The target is a DUF2383 domain-containing protein from Planctomycetota.

Target sequence: MAAKQAVQEHEAHVGETKAIANHDHDLVHELSKRIDGVWRYDQYLANAKGHDEVRDLWQELKRQDQANVDRLKDLIRKEIQAGCF

Starting nanobody, numbered sequentially like the target: EVQLQESGGGLVQAGGSLRLSCAASGSDLNGYLTGWYRQAPGKQREVVAVILKDIPLYYVDSVKGRFTISRDNAKNTVYLQMNSLKPEDTAVYYCNVRSVYDWDDEEWGKGTLVTVSS

Modelled complex:
């Protein structure tokens, strides 16, 4: 009884919990960075007035990062549903 | 460092509405994953809604379409607008914040009681 309980608590709190927290942290941190970038592209576009090729790049990067945000949201939603946080 | 103050709970009839507030001090919530959780008597705490910056990330199925999580950056406050309340929404509601930069930096509010009468 005591030995089985101690083993379960050790594995849940040290190895598995720590690995899961790092994984979840990485997803949330990356989502935070991508959201910031998406908001900033409108300013980049305004700064690049008259620079068509540069504006094309900012628009493309904005579209790509919006897609990345959507995918990160879906993955994070699944982690929340699974009780990871 | 971050301190949380919840408000807005109370007694309300089924079908009614309440707005919960979680005001933060000590740090800007922009760097925090923020959520509302609830615990009904005899039940485990469950996630209700989660938001990052101005983007809602998650709602538990039982509240979708009825509850809305949002933020007011100027007031450093996160809200939970609860419409079409049901008796099963009765619980203590807790605000939670967790730093996106330091995952061990997590704080819970003390909770606010919501009671929905039939």
């Amino acid at each position: 009884m005591a030995a089985k309980q101690a083993v379960q608590e050790h594995e849940a709190h040290v190895g598995e919990t720590k690995a899961i927290a790092n994984h979840d942290h990485d997803l949330v941190h990356e989502l935070s960075k991508r959201i910031d970038g998406v908001w900033r592209y409108d300013q980049y576009l305004a700064n690049a007035k008259g620079h068509d090729e540069v504006r094309d790049l900012w628009q493309e990067l904005k579209r790509q990062d919006q897609a990345n945000v959507d995918r990160l949201k879906d993955l994070i939603r699944k982690e929340i549903q699974a009780g990871c946080f | 460092e971050v301190q949380l103050q919840e408000s807005g709970g109370g007694l309300v009839q089924a079908g009614g509405s309440l707005r919960l507030s979680c005001a933060a001090s000590g740090s800007d919530l922009n760097g925090y994953l923020t959520g509302w959780y609830r615990q009904a008597p005899g039940k485990q705490r469950e996630v209700v809604a989660v938001i990052l910056k101005d983007i809602p990330l998650y709602y538990v199925d039982s509240v979708k379409g009825r509850f809305t999580i949002s933020r007011d950056n100027a007031k450093n406050t996160v809200y939970l607008q609860m419409n079409s309340l049901k008796p099963e929404d009765t619980a203590v509601y807790y605000c939670n914040v967790r730093s996106v930069y330091d995952w061990d930096d997590e704080e819970w509010g003390k909770g606010t009681l919501v009671t929905v009468s039939s």

Every structure and outcome here is a computed prediction, and none has been measured.

## Candidate 1

Problem: The starting nanobody is the first template, meaning the best design so far. How does it respond to p.Leu52Val + p.Pro56Ile + p.Tyr101His + p.Trp103Glu?

Solution: The result is a predicted loss, and the template stays. In the template, Leu52 rests against target Leu31, Ser32 and Ile35, Tyr101 against target His29, and Trp103 against target Asp24, His25 and Val28. Shrinking all three may remove useful packing, but the candidate cannot be placed reliably, so its contacts are unknown.

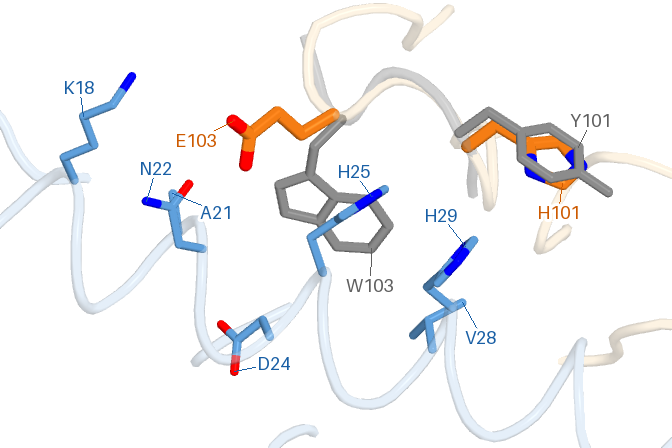
Substitutions p.Trp103Glu + p.Tyr101His near target Asp24, His25, Val28 and His29, with old side chains gray, new ones orange and target residues blue. The close-ups each come from a single predicted structure, whose polar contacts are dashed; the description keeps to bonds found in a majority of the models.

## Candidate 2

Problem: What follows from p.Thr34Val + p.Ile55Val + p.Asp102Asn + p.Trp103Asn?

Solution: This is a predicted gain, and all four substitutions enter the template. In the binder's CDR3 loop, Asn103 gives up tryptophan's broad packing but keeps target His25 and hydrogen-bonds to target Asn22 and the Ile20 backbone. Binder Arg98 and Ser99 also pick up contacts. A small amide plausibly suits this polar junction of loop and helix, although the other substitutions, whose contacts are unchanged, may contribute.

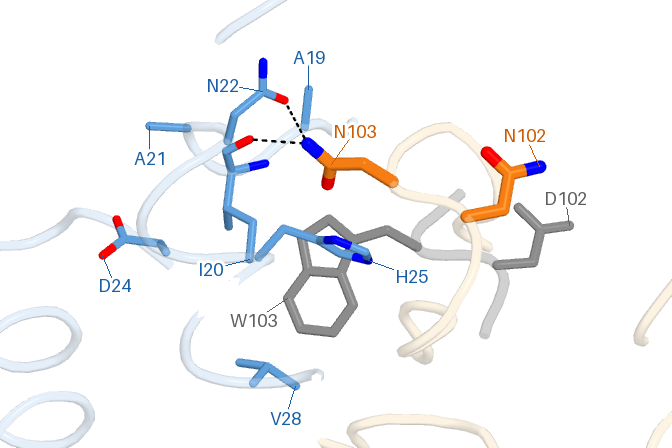
Substitutions p.Trp103Asn + p.Asp102Asn beside target Ile20, Asn22 and His25.

## Candidate 3

Problem: How does p.Ser99Glu + p.Asn103Thr compare with the template?

Solution: It is expected to reduce affinity sharply and is dropped. Binder Glu99 loses serine's backbone hydrogen bond to target His25. Binder Thr103 bonds to that histidine instead of target Ile20 and Asn22, perhaps because a short hydroxyl side chain cannot bridge the same partners as an amide.

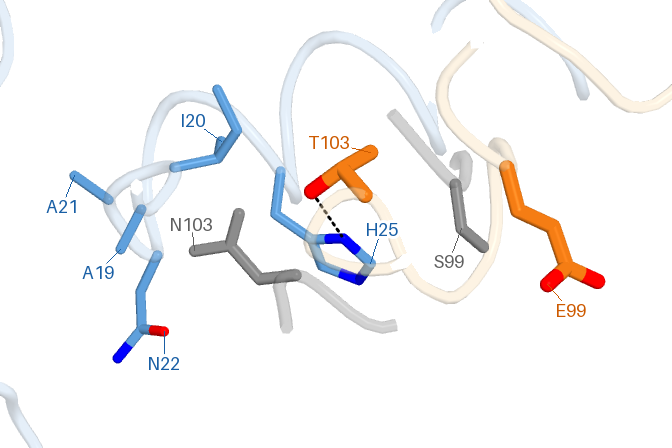
Substitutions p.Asn103Thr + p.Ser99Glu with target Ile20, Asn22 and His25.

## Candidate 4

Problem: What does p.Leu52Ile + p.Tyr58Asn do in the binder's CDR2 loop?

Solution: A large predicted loss leaves the template unchanged. Binder Ile52 keeps target Leu31 and Ser32 but misses Ile35, while binder Asn58 keeps target Ile80 and trades Gln81 for Arg77. Isoleucine branches closer to the backbone than leucine and may fit this helix less well; losing the aromatic ring could also matter.

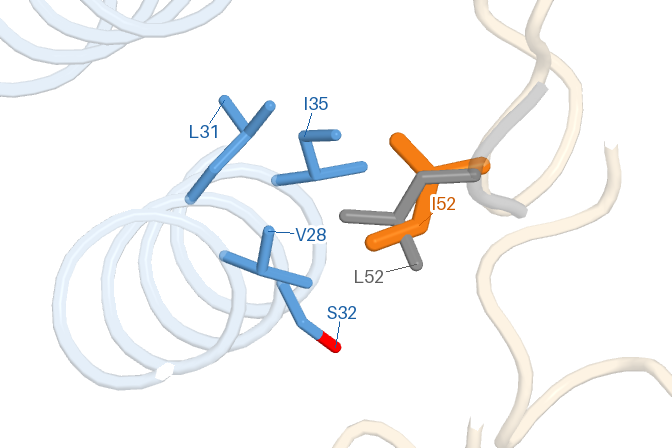
Substitution p.Leu52Ile facing target Leu31, Ser32 and Ile35.

## Candidate 5

Problem: What is the effect of p.Leu52Val + p.Asn103Tyr?

Solution: The pair is expected to reduce affinity and is not kept. The shorter binder Val52 reaches only target Leu31. Binder Tyr103 lies against target Asn22, His25 and Asp26 and hydrogen-bonds to Asp26, but the bonds to target Ile20 and Asn22 disappear. Either change could account for the result.

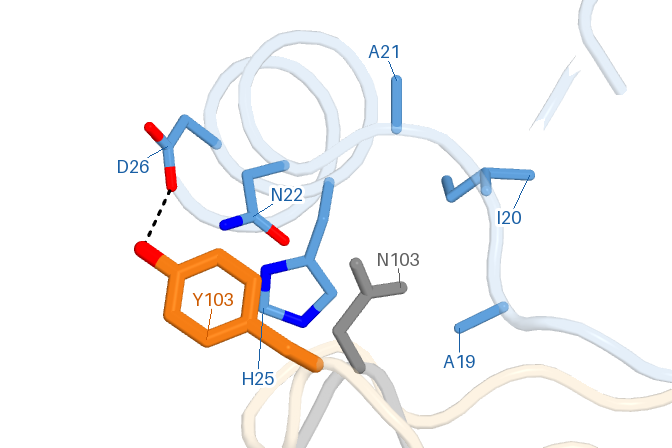
Substitution p.Asn103Tyr among target Asn22, His25 and Asp26.

## Candidate 6

Problem: How does the design fare with p.Tyr58Phe + p.Asn103Lys?

Solution: Predicted affinity is essentially unchanged, so the template stays. Binder Phe58 still covers target Ile80 and Gln81, suggesting that the tyrosine hydroxyl is dispensable. Binder Lys103, a hydrogen-bond donor like asparagine, preserves the bonds to target Asn22 and the Ile20 backbone. That may explain the tolerance, even though binder Arg98, Ser99 and Val100 each lose a contact.

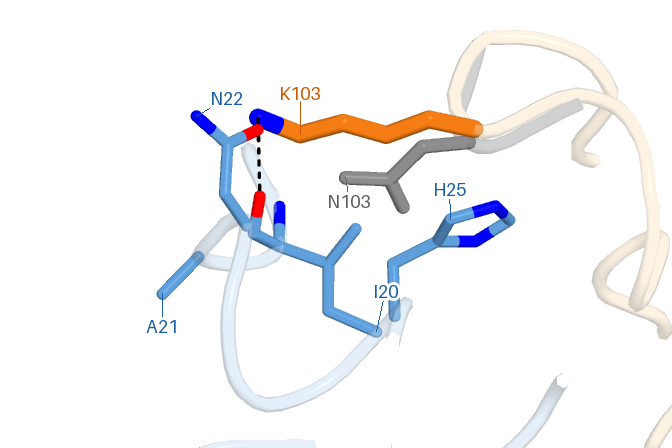
Substitution p.Asn103Lys near target Ile20, Asn22 and His25, with the old binder overlaid on the new pose.

## Candidate 7

Problem: What happens with p.Val50Trp + p.Arg98Met?

Solution: The predicted loss is large, and both are discarded. Binder residue 50 still touches target Ile80, and binder residue 98 still touches target Ile20, so the contacts do not explain it. Tryptophan's bulk and the missing positive charge are possible causes.

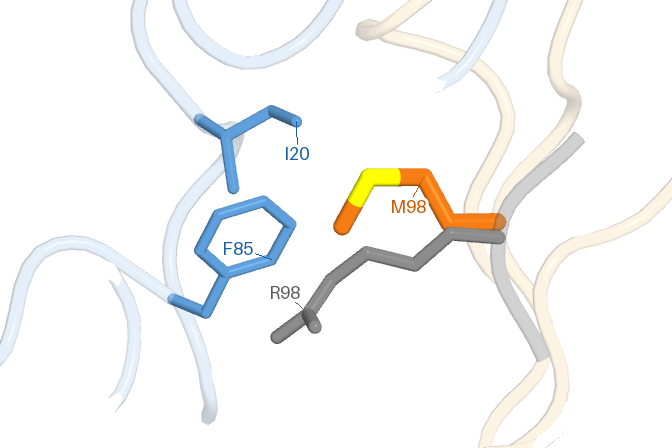
Substitution p.Arg98Met with target Ile20 and Phe85.

## Candidate 8

Problem: Where does p.Tyr101Asp + p.Asn103Trp lead?

Solution: It leads to a predicted loss, and the template holds. Binder Asp101 only grazes target His29, where the tyrosine ring sits in the template. Binder Trp103 leans on target His25 and Val28 without asparagine's bonds to target Ile20 and Asn22. The added nonpolar surface seems insufficient to replace what is removed.

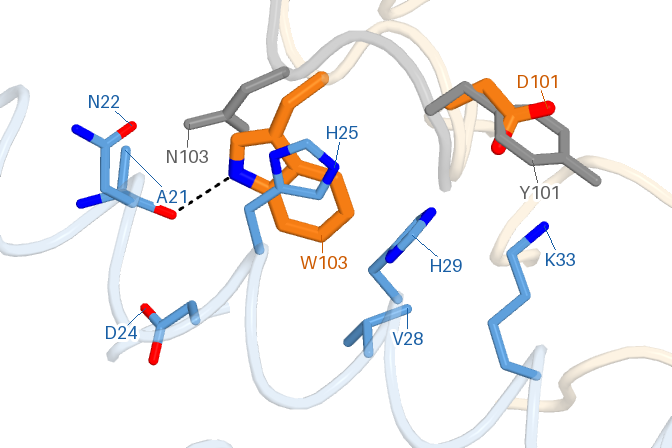
Substitutions p.Asn103Trp + p.Tyr101Asp along target His25, Val28 and His29.

## Candidate 9

Problem: What should one expect from p.Tyr101Leu + p.Glu106Lys?

Solution: These substitutions are expected to reduce affinity, and neither is retained. Binder Leu101 scarcely reaches target His29. Binder Glu106 lies against target Lys18, whereas Lys106 finds no stable partner, possibly because like charges repel. Binder Asn103 also loses its bond to the target Ile20 backbone, so the effects reach unedited neighbours.

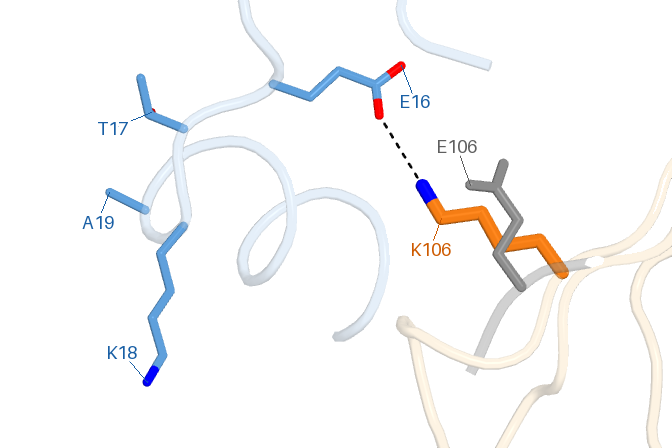
Substitution p.Glu106Lys beside target Glu16, Lys18 and Ala19.

## Candidate 10

Problem: How does the template respond to p.Pro56Ile + p.Val100Thr?

Solution: The pair is expected to enhance affinity and is carried forward. Binder Thr100, similar to valine in shape, keeps target Val28 and Ser32, while its backbone hydrogen bond moves from target His25 to His29. Binder Asn103 gains a backbone-to-backbone bond with target Ala19, and binder Lys53 bonds to the target Ser32 backbone. Binder Ile56 hardly touches the target, though replacing proline may let CDR2 settle differently. Neither substitution can be credited alone.

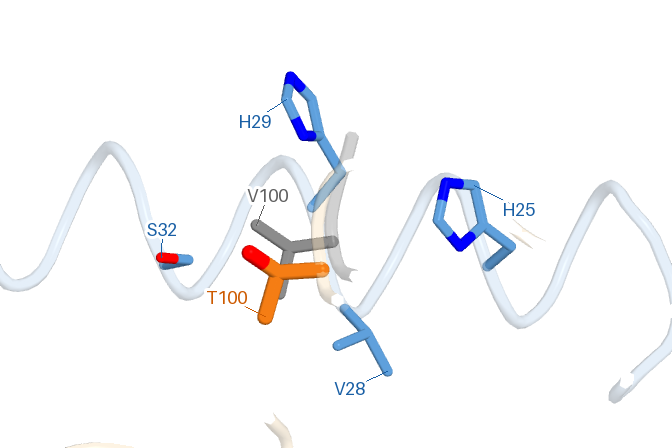
Substitution p.Val100Thr against target His25, Val28, His29 and Ser32.

## Candidate 11

Problem: What comes of p.Arg98Trp + p.Ser99Leu?

Solution: A large predicted loss rules the pair out. Binder Trp98 keeps target Phe85 but loses Ala19 and Ile20. Although binder Leu99 makes a backbone bond to target His25, binder Asn103 loses its bonds to target Ala19 and Asn22. Two bulkier side chains may keep CDR3 from seating against the target loop.

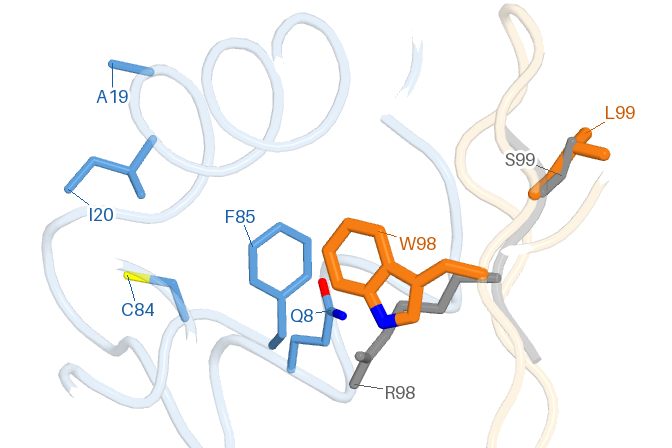
Substitutions p.Arg98Trp + p.Ser99Leu near target Ala19, Ile20 and Phe85.

## Candidate 12

Problem: How does p.Leu52Phe + p.Ser99Asn + p.Thr100Tyr + p.Tyr101Asn perform?

Solution: It is expected to reduce affinity greatly, and the template stays. Binder Tyr100 and Asn101 hydrogen-bond to target His29 and His25 respectively, but binder Phe52 loses target Leu31 and Ile35. The whole binder shifts, and its Tyr37 leaves target Phe85. The new rings may demand more room than the helix face offers.

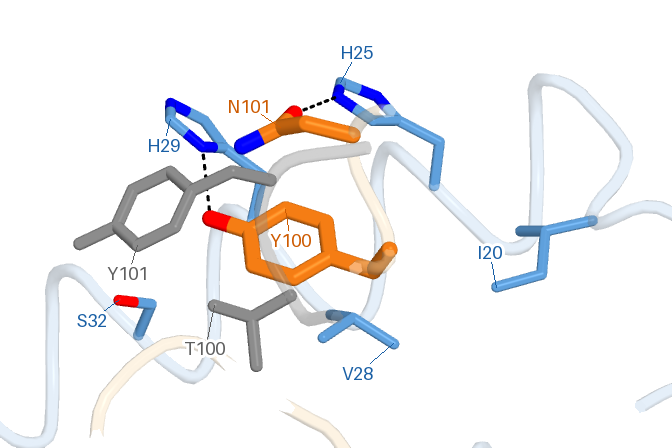
Substitutions p.Thr100Tyr + p.Tyr101Asn with target His25, Val28 and His29.

## Candidate 13

Problem: What results from p.Leu33Tyr + p.Leu57Glu + p.Arg98Met + p.Ser99Val?

Solution: The set brings a large predicted loss and is dropped. In the template, Leu33 meets target Val28 and Phe85, and Leu57 meets target Leu31 and Lys73. A bigger ring and a carboxylate may suit these largely nonpolar contacts poorly, but no dependable model of the new complex emerges to check this.

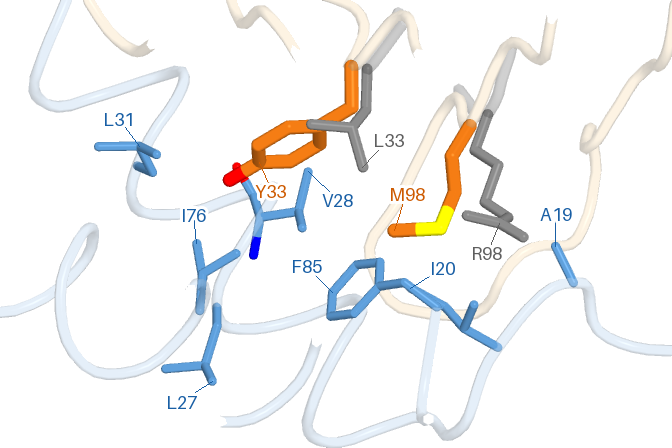
Substitutions p.Arg98Met + p.Leu33Tyr near target Ile20, Val28 and Phe85, with the candidate overlaid on the template's pose.

## Candidate 14

Problem: What does p.Leu52Trp + p.Tyr58Lys + p.Asn102Tyr + p.Asp104Thr bring?

Solution: The predicted loss is large, so nothing is kept. The binder's placement becomes uncertain, leaving only the old contacts as a guide. Tryptophan may crowd target Leu31, Ser32 and Ile35, and lysine offers no ring to target Ile80. Any benefit of removing binder Asp104 from beside the similarly charged target Glu16 is hidden.

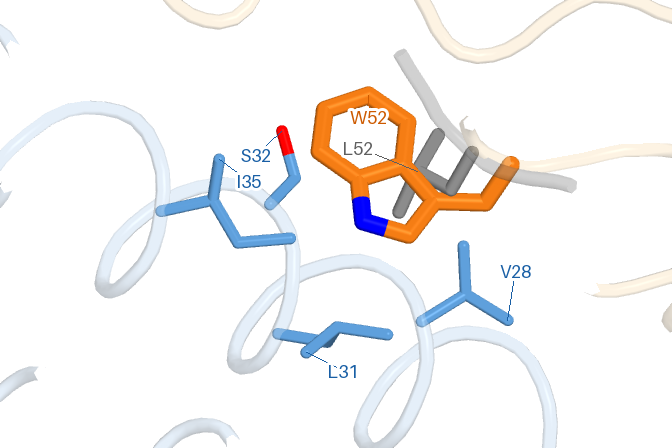
Substitution p.Leu52Trp with target Leu31, Ser32 and Ile35.

## Candidate 15

Problem: How does p.Arg98Lys + p.Asp104Arg fare?

Solution: A predicted gain makes this candidate the template. Binder Asp104 puts a negative charge near target Glu16, whereas Arg104 hydrogen-bonds to that residue's backbone and lies along target Glu16 and Lys18. Binder Lys98 keeps target Ala19 and Ile20 while releasing Phe85. Exchanging repulsion for contact is a likely explanation, though the substitutions are not tested separately.

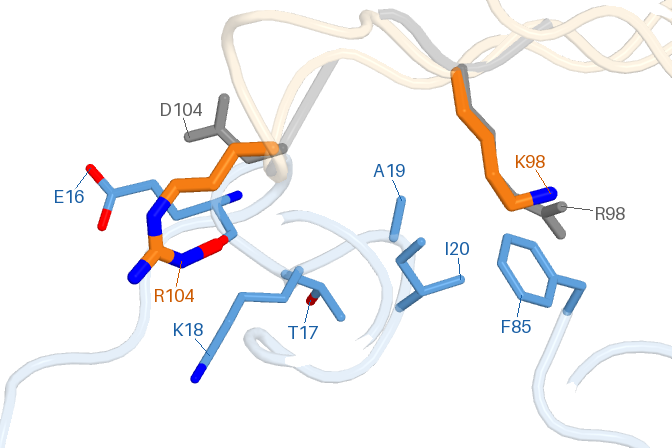
Substitutions p.Asp104Arg + p.Arg98Lys along target Glu16, Lys18, Ala19 and Ile20.

## Candidate 16

Problem: What is the outcome of p.Leu33Tyr + p.Leu52Met?

Solution: The pair is expected to reduce affinity substantially and is set aside. The binder's two leucines cover target Val28, Phe85, Leu31, Ser32 and Ile35. A larger tyrosine and a more flexible methionine may match that surface less closely, but the modelled complex is too uncertain to show new contacts.

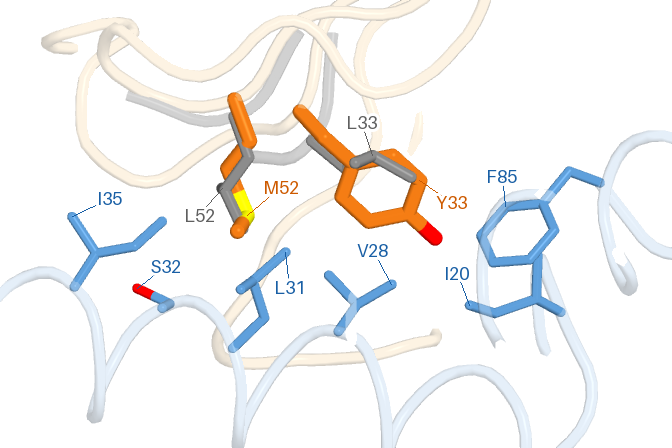
Substitutions p.Leu52Met + p.Leu33Tyr near target Val28, Leu31, Ile35 and Phe85.

## Candidate 17

Problem: How does CDR3 respond to p.Asn103Arg + p.Arg104Ile?

Solution: There is a predicted loss, and the template stands. Binder Arg103 bonds to target Asn22 and His25 but no longer to the Ala19 and Ile20 backbone. Binder Ile104, whose side chain cannot hydrogen-bond, loses target Glu16 and Lys18. Both changes appear to loosen the hold on the target loop.

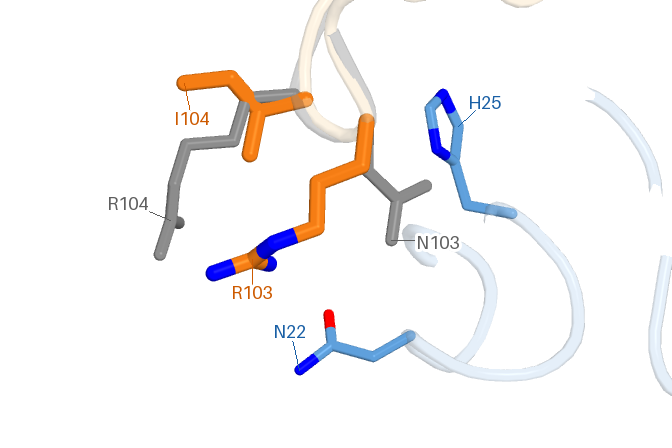
Substitutions p.Asn103Arg + p.Arg104Ile by target Asn22 and His25, with the old binder overlaid on the new pose.

## Candidate 18

Problem: What follows from p.Tyr58Leu + p.Lys98Val + p.Asn102Ser + p.Asn103Ile?

Solution: With a large predicted loss, the set is discarded. Nonpolar binder Ile103 retains only target His25, and binder Val98 merely brushes target Ile20 and His25. The binder shifts, its Leu58 now meeting target Lys73, Ile76, Arg77 and Ile80. This wider helix contact apparently cannot offset the lost bonds to the target loop.

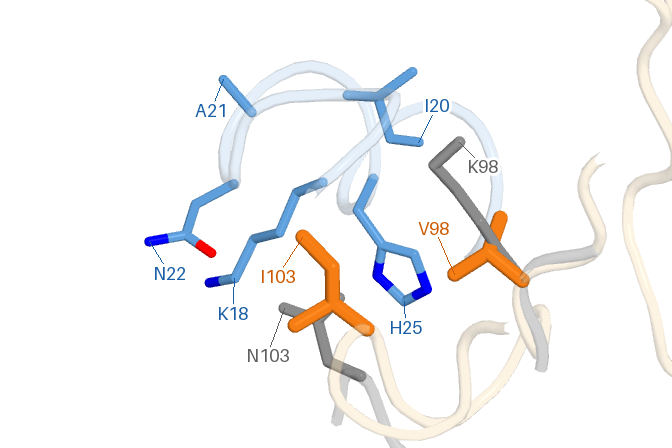
Substitutions p.Asn103Ile + p.Lys98Val near target Ile20, Asn22 and His25, with the old binder overlaid on the new pose.

## Candidate 19

Problem: What happens when p.Val55Ile + p.Asn103Trp restores two starting residues?

Solution: The reversal is expected to reduce affinity sharply and is not adopted. Binder residue 55 touches target Ile35 and Lys73 either way. Binder Trp103 rests on target Ala21 and His25 without any of asparagine's hydrogen bonds, and binder Arg104 loses target Glu16. Position 103 is therefore the likelier cause.

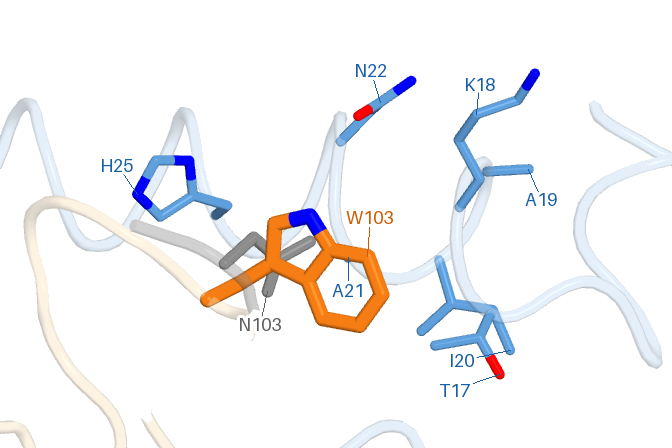
Substitution p.Asn103Trp among target Ala19, Ile20, Ala21, Asn22 and His25.

## What the predictions favor

The best design is candidate 15, a large predicted gain over the start. It carries p.Thr34Val + p.Ile55Val + p.Pro56Ile + p.Arg98Lys + p.Val100Thr + p.Asp102Asn + p.Trp103Asn + p.Asp104Arg.

Final sequence: EVQLQESGGGLVQAGGSLRLSCAASGSDLNGYLVGWYRQAPGKQREVVAVILKDVILYYVDSVKGRFTISRDNAKNTVYLQMNSLKPEDTAVYYCNVKSTYNNRDEEWGKGTLVTVSS

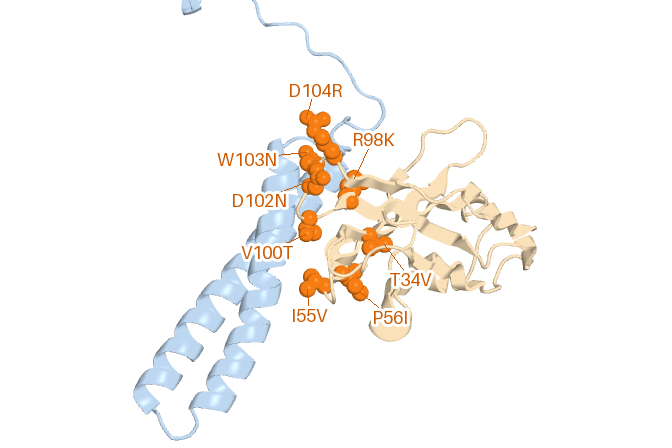
The whole final complex, with the target pale blue, the binder pale orange and side chains that differ from the start as orange spheres.

Because substitutions always come in groups, preferences at single positions are inferences. Against the target's helices, the predictions favor nonpolar side chains of matching shape: binder Leu52 on target Leu31 and Ile35, binder Leu33 on target Val28 and nearby Phe85, and binder Leu57 on target Leu31. Target Ile80 takes binder Val47, Val50 and a tyrosine or phenylalanine at 58. Binder Lys53 adds a salt bridge to target Asp36, while a compact Thr100 and an aromatic Tyr101 cover target Val28, His29 and Ser32.

Along the target stretch from Glu16 to Asn22, they favor hydrogen bonds, especially to the backbone. Binder Asn103 is central, with lysine tolerated in one combination, and is supported by Arg104, Glu106 and a long, positively charged residue at 98.

They disfavor replacing binder Leu52, adding large rings at binder positions 33, 50, 98 or 100, placing like charges beside target Glu16 or Lys18, and trading the hydrogen bonds of binder position 103 for hydrophobic bulk.